The binder covers a surface of citrate lyase holo-[acyl-carrier protein] synthase, from Lactobacillaceae, formed by a helix near the N terminus, a proline- and glycine-containing loop, and an arginine-rich stretch near the C terminus. This surface mixes exposed hydrophobic side chains with positive charges.

Target sequence: MATIFTTGEPQTITAMLAARDQRVAYQQQLTATNPRATIAAIKLNIPGPIKNNAALRRLFLAGVQRFEAELSTYTVAADWNHPAGNERFLILTTDFATSKRLAVAFEEHDPLGRLYDIDILQAGSQRALSRTDLGLPKRRCLLCHREAKDCARSRRHSVAELQQKIAAMYMKEFGERG

The starting binder is a helical miniprotein of 63 residues: MTEKEKNEIKEYLEELFGEAFDEEFEDEFYEVLEEKGDNIEEVAEAMVKRIERKYERRRRRRQ

This is the structural model for those sequences.
């Protein structure tokens, strides 16, 4: 197991479903109570049963700090540090399409961006806007940089390999800087 | 087991395995359902073990 994945509480399906339900309910509350605002729901895509620990929290906050530095005006509605994962919710004044472009740009270009799932939400919308709908690049595989769909078809990566890549990203971010 | 619960197991497995997730797990899923019935945690645990064994066999064949 990669070095940063040796601590933390392994999550069961029940725990992860409870966390998902809590997230969905909170997102609905935010869009209902902020009907003219755009909501950013930020989390990490972490493979394996360990979804949070001190290292993953540190990693999460580093990327969040850089993403938020690109925003003009926002409010932090909540910041969850739970065994099931790190999640952060922002109320944005920036319009939906611009916010989605900023989120995708961060996910594609920040050194940690490939680990993030930044959902942009708005009240009353029944249609999810895709990266393709906005002319944005498709999500790429963490390991081989091909499109995730093509990677799944031609090559299978293990959870251990994905975790090793995340640990390397952590070390580059924190442990190997002079 | 409801269709909602089946989709929840799939979602869990996708989150657990990430880019390692193999969409061809359907045969294993129906076999596990026959063995474990409708206990979502038992089905999820059994699926994880089957997928891990499948990936171990694939890794050996590619070597």
């Amino acid at each position: 197991m990669a070095t940063i994945f040796t601590t933390g509480e392994p999550q069961t399906i029940t725990a992860m479903l409870a966390a998902r339900d809590q997230r969905v309910a909170y997102q609905q509350q935010l869009t209902a109570t902020n009907p003219r605002a755009t909501i950013a729901a930020i989390k990490l895509n972490i493979p394996g049963p360990i979804k949070n620990n001190a290292a993953l929290r540190r990693l999460f906050l580093a990327g969040v700090q850089r993403f938020e530095a690109e925003l003009s005006t926002y409010t932090v509605a909540a910041d969850w540090n739970h065994p099931a994962g790190n999640e952060r919710f922002l109320i944005l004044t920036t319009d939906f399409a611009t916010s989605k472009r900023l989120a995708v740009a961060f996910e594609e270009h920040d050194p940690l961006g490939r680990l993030y799932d930044i959902d942009i939400l708005q009240a009353g919308s029944q249609r999810a806007l895709s990266r393709t709908d906005l002319g944005l690049p498709k999500r790429r595989c963490l390991l081989c940089h091909r499109e995730a769909k093509d990677c799944a078809r031609s090559r299978r990566h293990s959870v251990a390999e994905l975790q090793q890549k995340i640990a390397a990203m952590y070390m580059k971010e924190f442990g190997e800087r002079g | 087991m409801t269709e909602k619960e089946k989709n929840e197991i799939k979602e869990y497995l996708e989150e657990l395995f990430g880019e390692a997730f193999d969409e061809e797990f359907e045969d294993e899923f129906y076999e596990v359902l026959e063995e474990k019935g409708d206990n979502i945690e038992e089905v999820a645990e059994a699926m994880v073990k089957r997928i891990e064994r499948k990936y171990e066999r694939r890794r050996r064949r590619r070597q």

All structures here are predictions, and each outcome reflects a computed assessment of the interface, not a measurement. Mutations are always in the binder, and target residues are labelled as such. Each variant is built on and compared with the reference, the best design up to that point.

## Variant 1: E41I

E41, in helix 3, lies against target I13 and hydrogen bonds to target T14. With isoleucine here, the variant is a far poorer predicted binder and is dropped. The model cannot place it confidently on the target. Isoleucine cannot form a side-chain hydrogen bond, so losing the link to target T14 is a plausible cause.

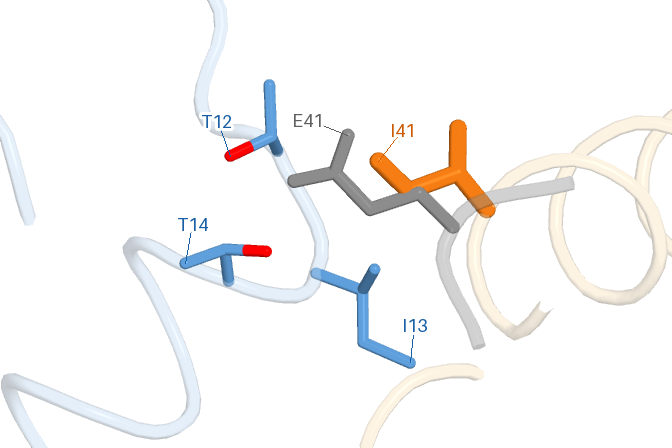
E41I beside target T12, I13 and T14, with the old side chain gray, the new one orange and target residues blue. Each close-up shows one of several predicted models, with close polar atoms joined by dashes; the discussion ignores those that don't recur across predictions.

## Variant 2: E8D + E19D

E8, in helix 1, touches target L17 and forms a salt bridge with target R20. E19, in the following loop, rests on target C141, L142 and L162 and hydrogen bonds to the backbone of target L142. Predicted affinity is higher, and this becomes the reference.

D8 keeps the same partners. D19 retains the backbone bond and most of the packing while adding a salt bridge to target R139. That pairing may explain the gain, though the mutations are not separated here.

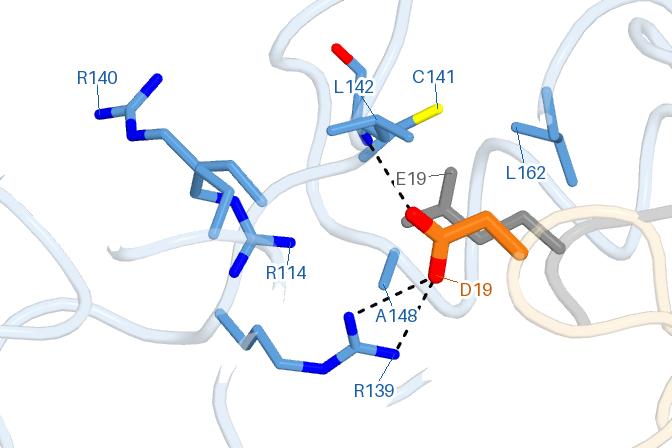
E19D among target R139, C141, L142 and L162.

## Variant 3: I9E + I40Y

I9 in helix 1 grazes target I13, while I40 in helix 3 sits against it. The variant scores far below the reference and has no reliable pose. A charge or a bulky ring could each disrupt this hydrophobic contact, and either might also disturb the binder's fold.

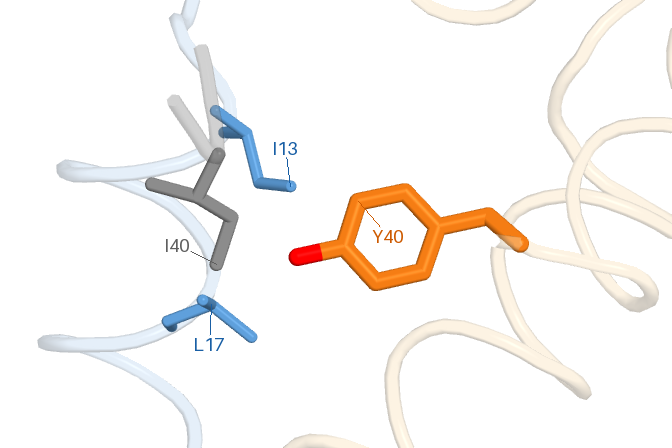
I40Y near target I13 and L17, with the variant laid onto the earlier design's pose.

## Variant 4: E24K + R62E

Loop residue E24 only brushes target R153. R62, ending helix 3, lies along target R156 and hydrogen bonds to its backbone. Reversing both charges leaves predicted affinity about the same, and the reference stays. K24 sits near the like charge of target R153, and E62 makes no lasting contact, suggesting that neither original residue contributes much.

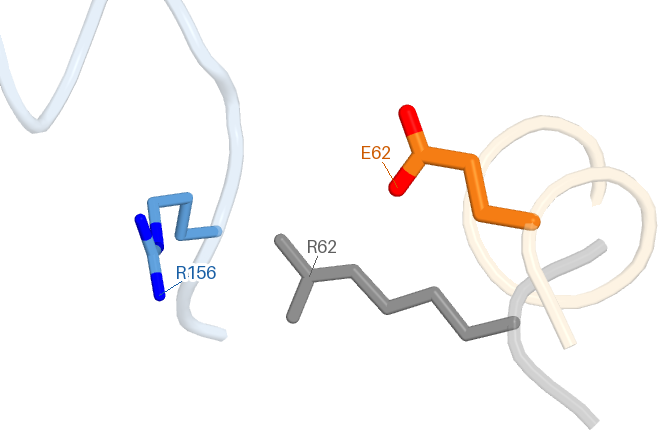
R62E beside target R156.

## Variant 5: E15S + R62D

E15, in helix 1, makes a backbone hydrogen bond to target K51, and R62 still contacts target R156. The variant scores level with the reference and is not kept. S15 preserves the backbone bond and adds another hydrogen bond to target K51, while D62 loses touch. Neither side-chain change appears to matter much.

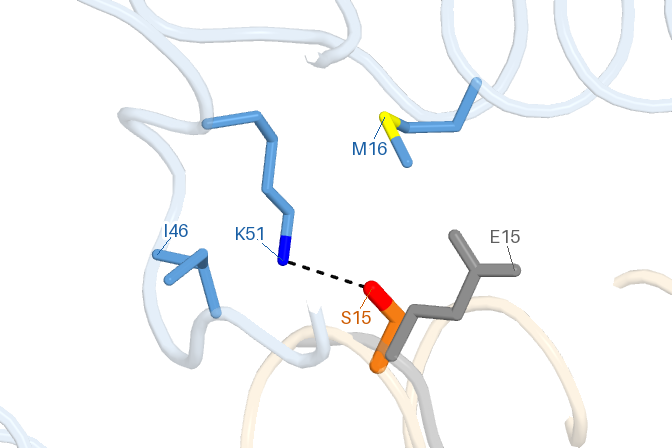
E15S with target M16, I46 and K51.

## Variant 6: L16I

L16, late in helix 1, rests on target G48 and P49, with a backbone-to-backbone hydrogen bond to the glycine. Isoleucine gives a better predicted binder and a new reference.

I16 keeps those contacts. Nearby, binder Y12 now touches target T12, and binder E15 gains packing on target M16 and a salt bridge to target K51, while binder R62 loses its backbone bond. Isoleucine branches closer to the backbone than leucine, which may seat this helix more snugly against the target loop.

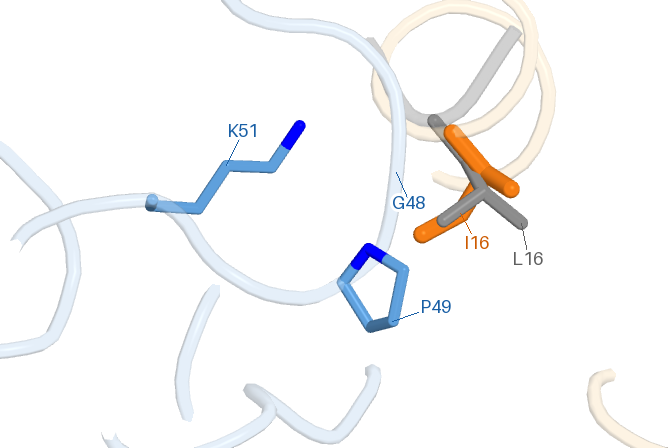
L16I against target G48, P49 and K51.

## Variant 7: E15D

E15 now touches target M16 and holds target K51 through both its backbone and a salt bridge. Shortening it makes no appreciable difference to predicted affinity, so the reference is unchanged. D15 retains only the backbone bond. The salt bridge therefore looks dispensable, and is unlikely to explain the benefit of L16I.

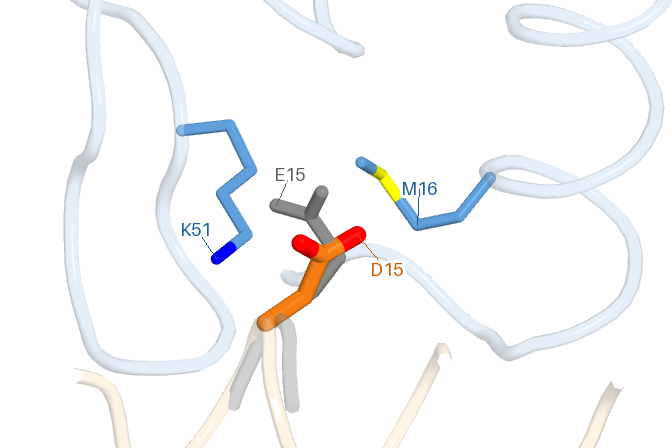
E15D near target M16 and K51.

## Variant 8: D8Q + I16L

D8 touches target L17 and pairs with target R20, while I16 sits on target G48 and P49. Predicted affinity is far lower, and both mutations are discarded.

Q8 still touches target L17 but, being neutral, forms no salt bridge. L16 keeps its loop contacts, yet binder Y12 leaves target T12. Undoing L16I probably accounts for part of the drop, and the missing charge may add to it.

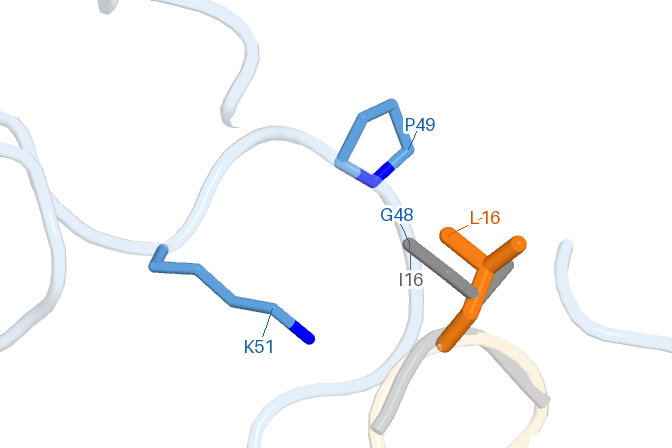
I16L against target G48, P49 and K51.

## Variant 9: A20K + I40M

Loop residue A20 touches target S158, and I40 lies against target I13. This variant scores below the reference. K20 makes a backbone hydrogen bond to target R156, M40 only skims target I13 and L17, and binder D19 loses target L162. Looser hydrophobic packing could be responsible, as could a lysine added beside a positive surface.

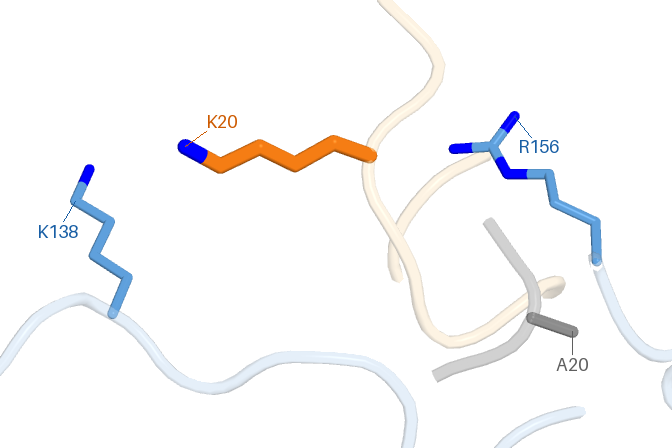
A20K near target K138 and R156, with the old binder laid onto the new pose.

## Variant 10: F17L

F17, at the end of helix 1, packs against target V159. The leucine version is a poorer predicted binder and is set aside. The new side chain makes only glancing contact with target P47, V159 and L162. Leucine is hydrophobic too, so the size and flat shape of the ring probably matter.

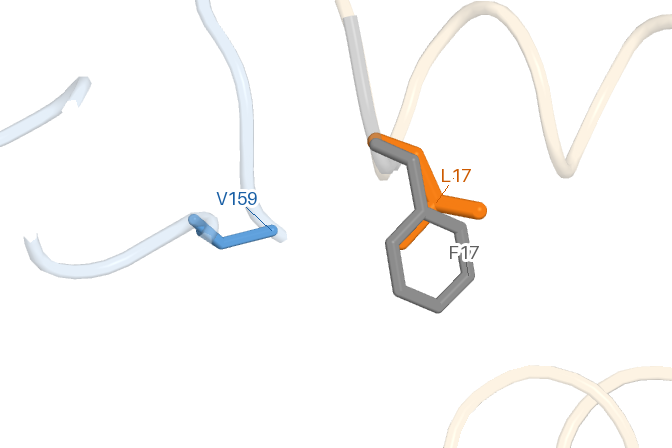
F17L beside target V159.

## Variant 11: D8E + K54R

D8 contacts target L17 and R20, while K54 in helix 3 sits near the like charge of target R155. Predicted affinity holds roughly steady, and neither mutation is kept.

E8 preserves the salt bridge, and R54 still faces a positive charge. Binder R58 and R62 gain hydrogen bonds to the target backbone without evident benefit. Either acid seems to serve at position 8, which points toward E19D as the useful part of variant 2.

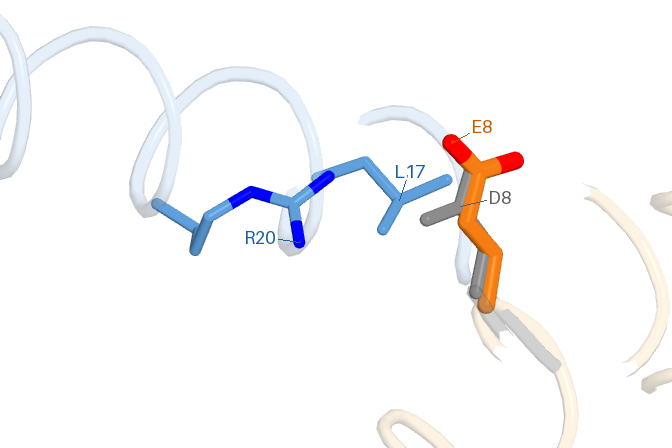
D8E with target L17 and R20.

## Variant 12: E15D + R58H

E15 contacts target M16 and K51. R58, in helix 3, lies against target R155, bringing positive charges together. The variant scores above the reference and replaces it.

D15 keeps just its backbone bond, and H58 has no persistent target contact. Binder D22 now touches target A152, and binder R59 touches target S158. Since E15D alone changed little on the same reference, R58H is the likelier contributor, perhaps because a shorter, mostly neutral side chain relieves repulsion.

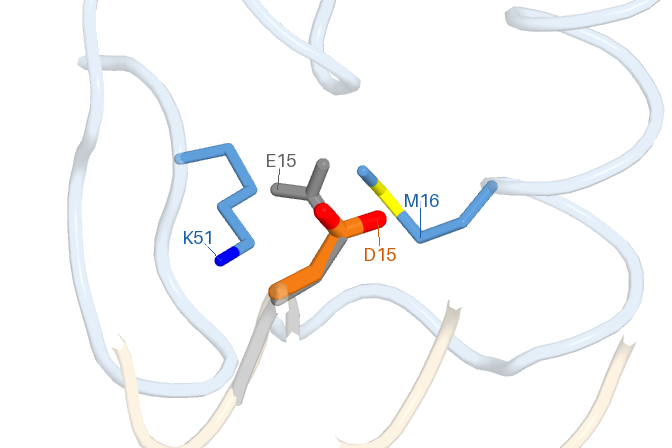
E15D near target M16 and K51.

## Variant 13: F17H + Y55I

F17 rests on target V159, whereas Y55 in helix 3 has no stable contact. The result is a poorer predicted binder, so the reference stands.

The pose shifts. I55 reaches target R156 and S158, but H17 only grazes target H157, V159 and L162, and binder D19 loses target C141, L142 and L162. The new contacts apparently cannot replace the old ones, though either mutation could drive the shift.

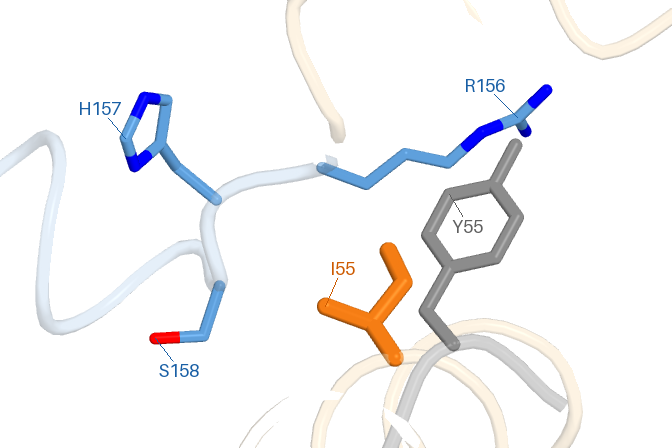
Y55I near target R156, H157 and S158.

## Variant 14: H58R + R59L

H58 makes no consistent contact, and its neighbour R59 touches target S158. Predicted affinity is lower, and the pair is dropped.

R58 hydrogen bonds to the backbone of target R156 but again approaches target R155. L59 loses contact, and binder D19 lets go of target C141, L142 and L162. This fits renewed repulsion at position 58, although R59L may share the cost.

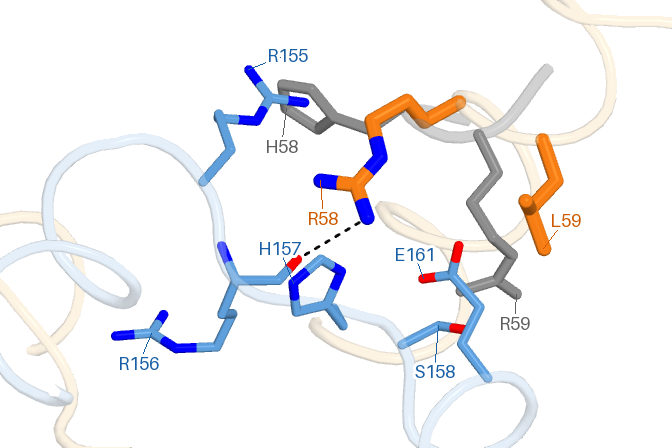
H58R + R59L near target R155, R156, H157 and S158, with the old binder laid onto the new pose.

## Variant 15: I40L

I40 lies against target I13. With leucine, the variant scores on a par with the reference and is not adopted. L40 maintains that contact, while binder E41 gains target T12 and binder D22 loses target A152. A branched aliphatic side chain of the same size seems sufficient here.

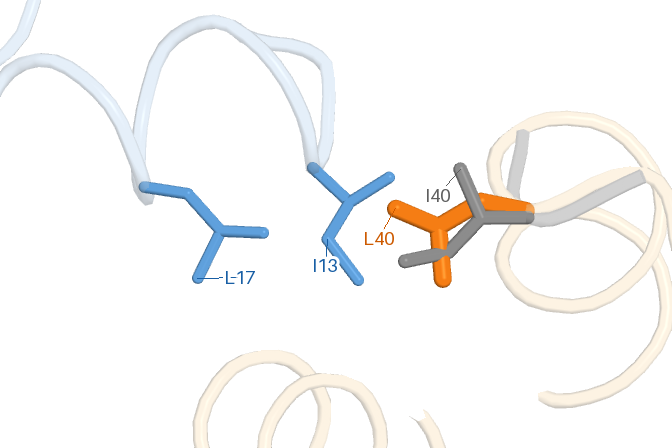
I40L beside target I13 and L17.

## Variant 16: F17H + R61E

F17 packs against target V159, and R61, late in helix 3, has no regular partner on the target. The variant is a much poorer predicted binder and is discarded.

H17 still touches target V159, and E61 remains unengaged. Binder Y55 gains contacts while binder D22 and R59 lose theirs, which hardly explains so large a drop. Histidine's polarity may suit this hydrophobic spot poorly, but F17H is never tested alone.

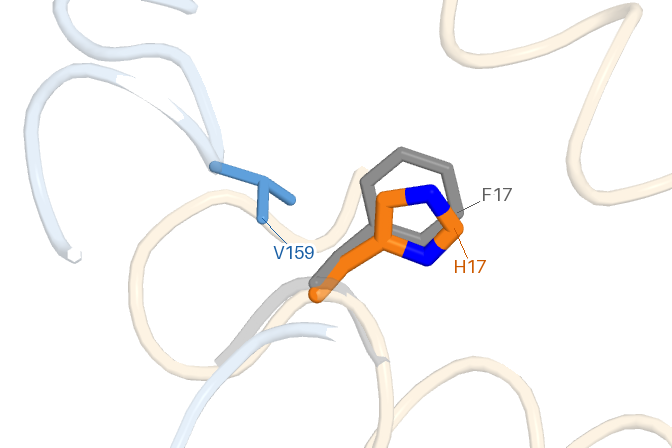
F17H beside target V159.

## Variant 17: K4R + R62I

K4 in helix 1 sits near target R20, and R62 near target R156, both like-charge pairings. Predicted affinity is essentially unchanged, and the reference remains. R4 has no steady contact, I62 lies against target R156, and binder R59 bonds to the backbone of target H157. Repulsion at these probably mobile chain ends seems to cost little.

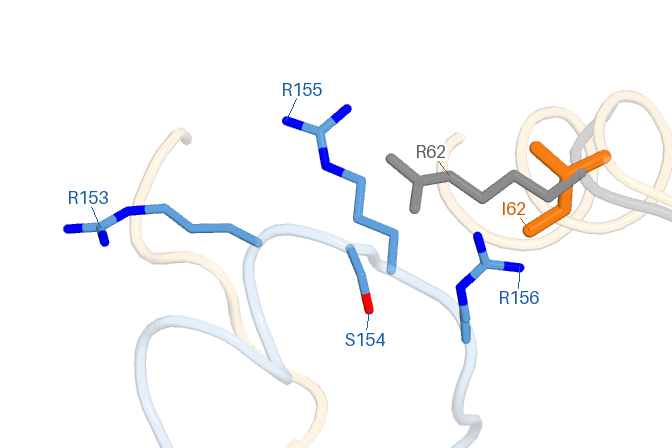
R62I near target R153, S154, R155 and R156.

## Variant 18: D19N

D19 pairs with target R139, touches target C141 and L162, and hydrogen bonds to the backbone of target L142. Asparagine scores below the reference and is not kept.

N19 loses all those partners and lies against target A152 and R155 instead. Because asparagine is nearly the same shape as aspartate, the negative charge is probably what holds this loop in place.

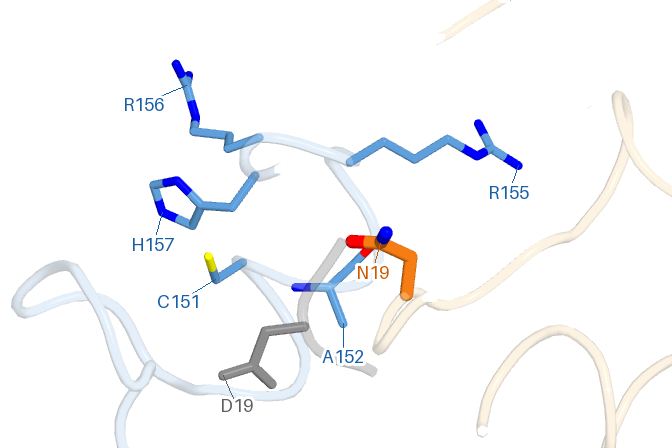
D19N near target A152 and R155, with the old binder laid onto the new pose.

## What the predictions favor

The best design is variant 12, which carries E8D + E15D + L16I + E19D + R58H. It is a far better predicted binder than the start, with a confidently modelled interface.

Final sequence: MTEKEKNDIKEYLEDIFGDAFDEEFEDEFYEVLEEKGDNIEEVAEAMVKRIERKYERHRRRRQ

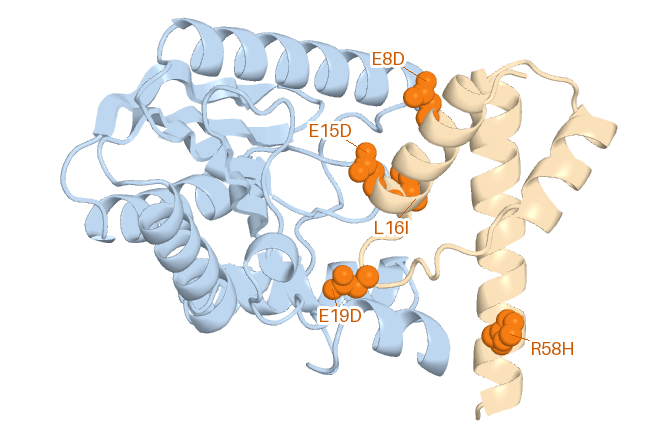
The whole final complex, with the target pale blue, the binder pale orange and side chains that differ from the start as orange spheres.

Around target I13, the predictions favor hydrophobic cover from binder I9, Y12, A44 and an isoleucine or leucine at 40, with E41 hydrogen bonding to target T14. They prefer isoleucine at 16 against target G48 and P49, and phenylalanine at 17 against target V159. Acids suit the target's arginines: aspartate at 19 for target R139, and aspartate or glutamate at 8 for target R20. Position 15 binds through its backbone and, like 62, tolerates several side chains.

The clearest changes to avoid are isoleucine at 41, leucine at 16 or 17, and asparagine at 19. Evidence from paired mutations also argues, less firmly, against a neutral residue at 8, a charge at 9, histidine at 17, lysine at 20, tyrosine or methionine at 40, and arginine at 58 facing target R155.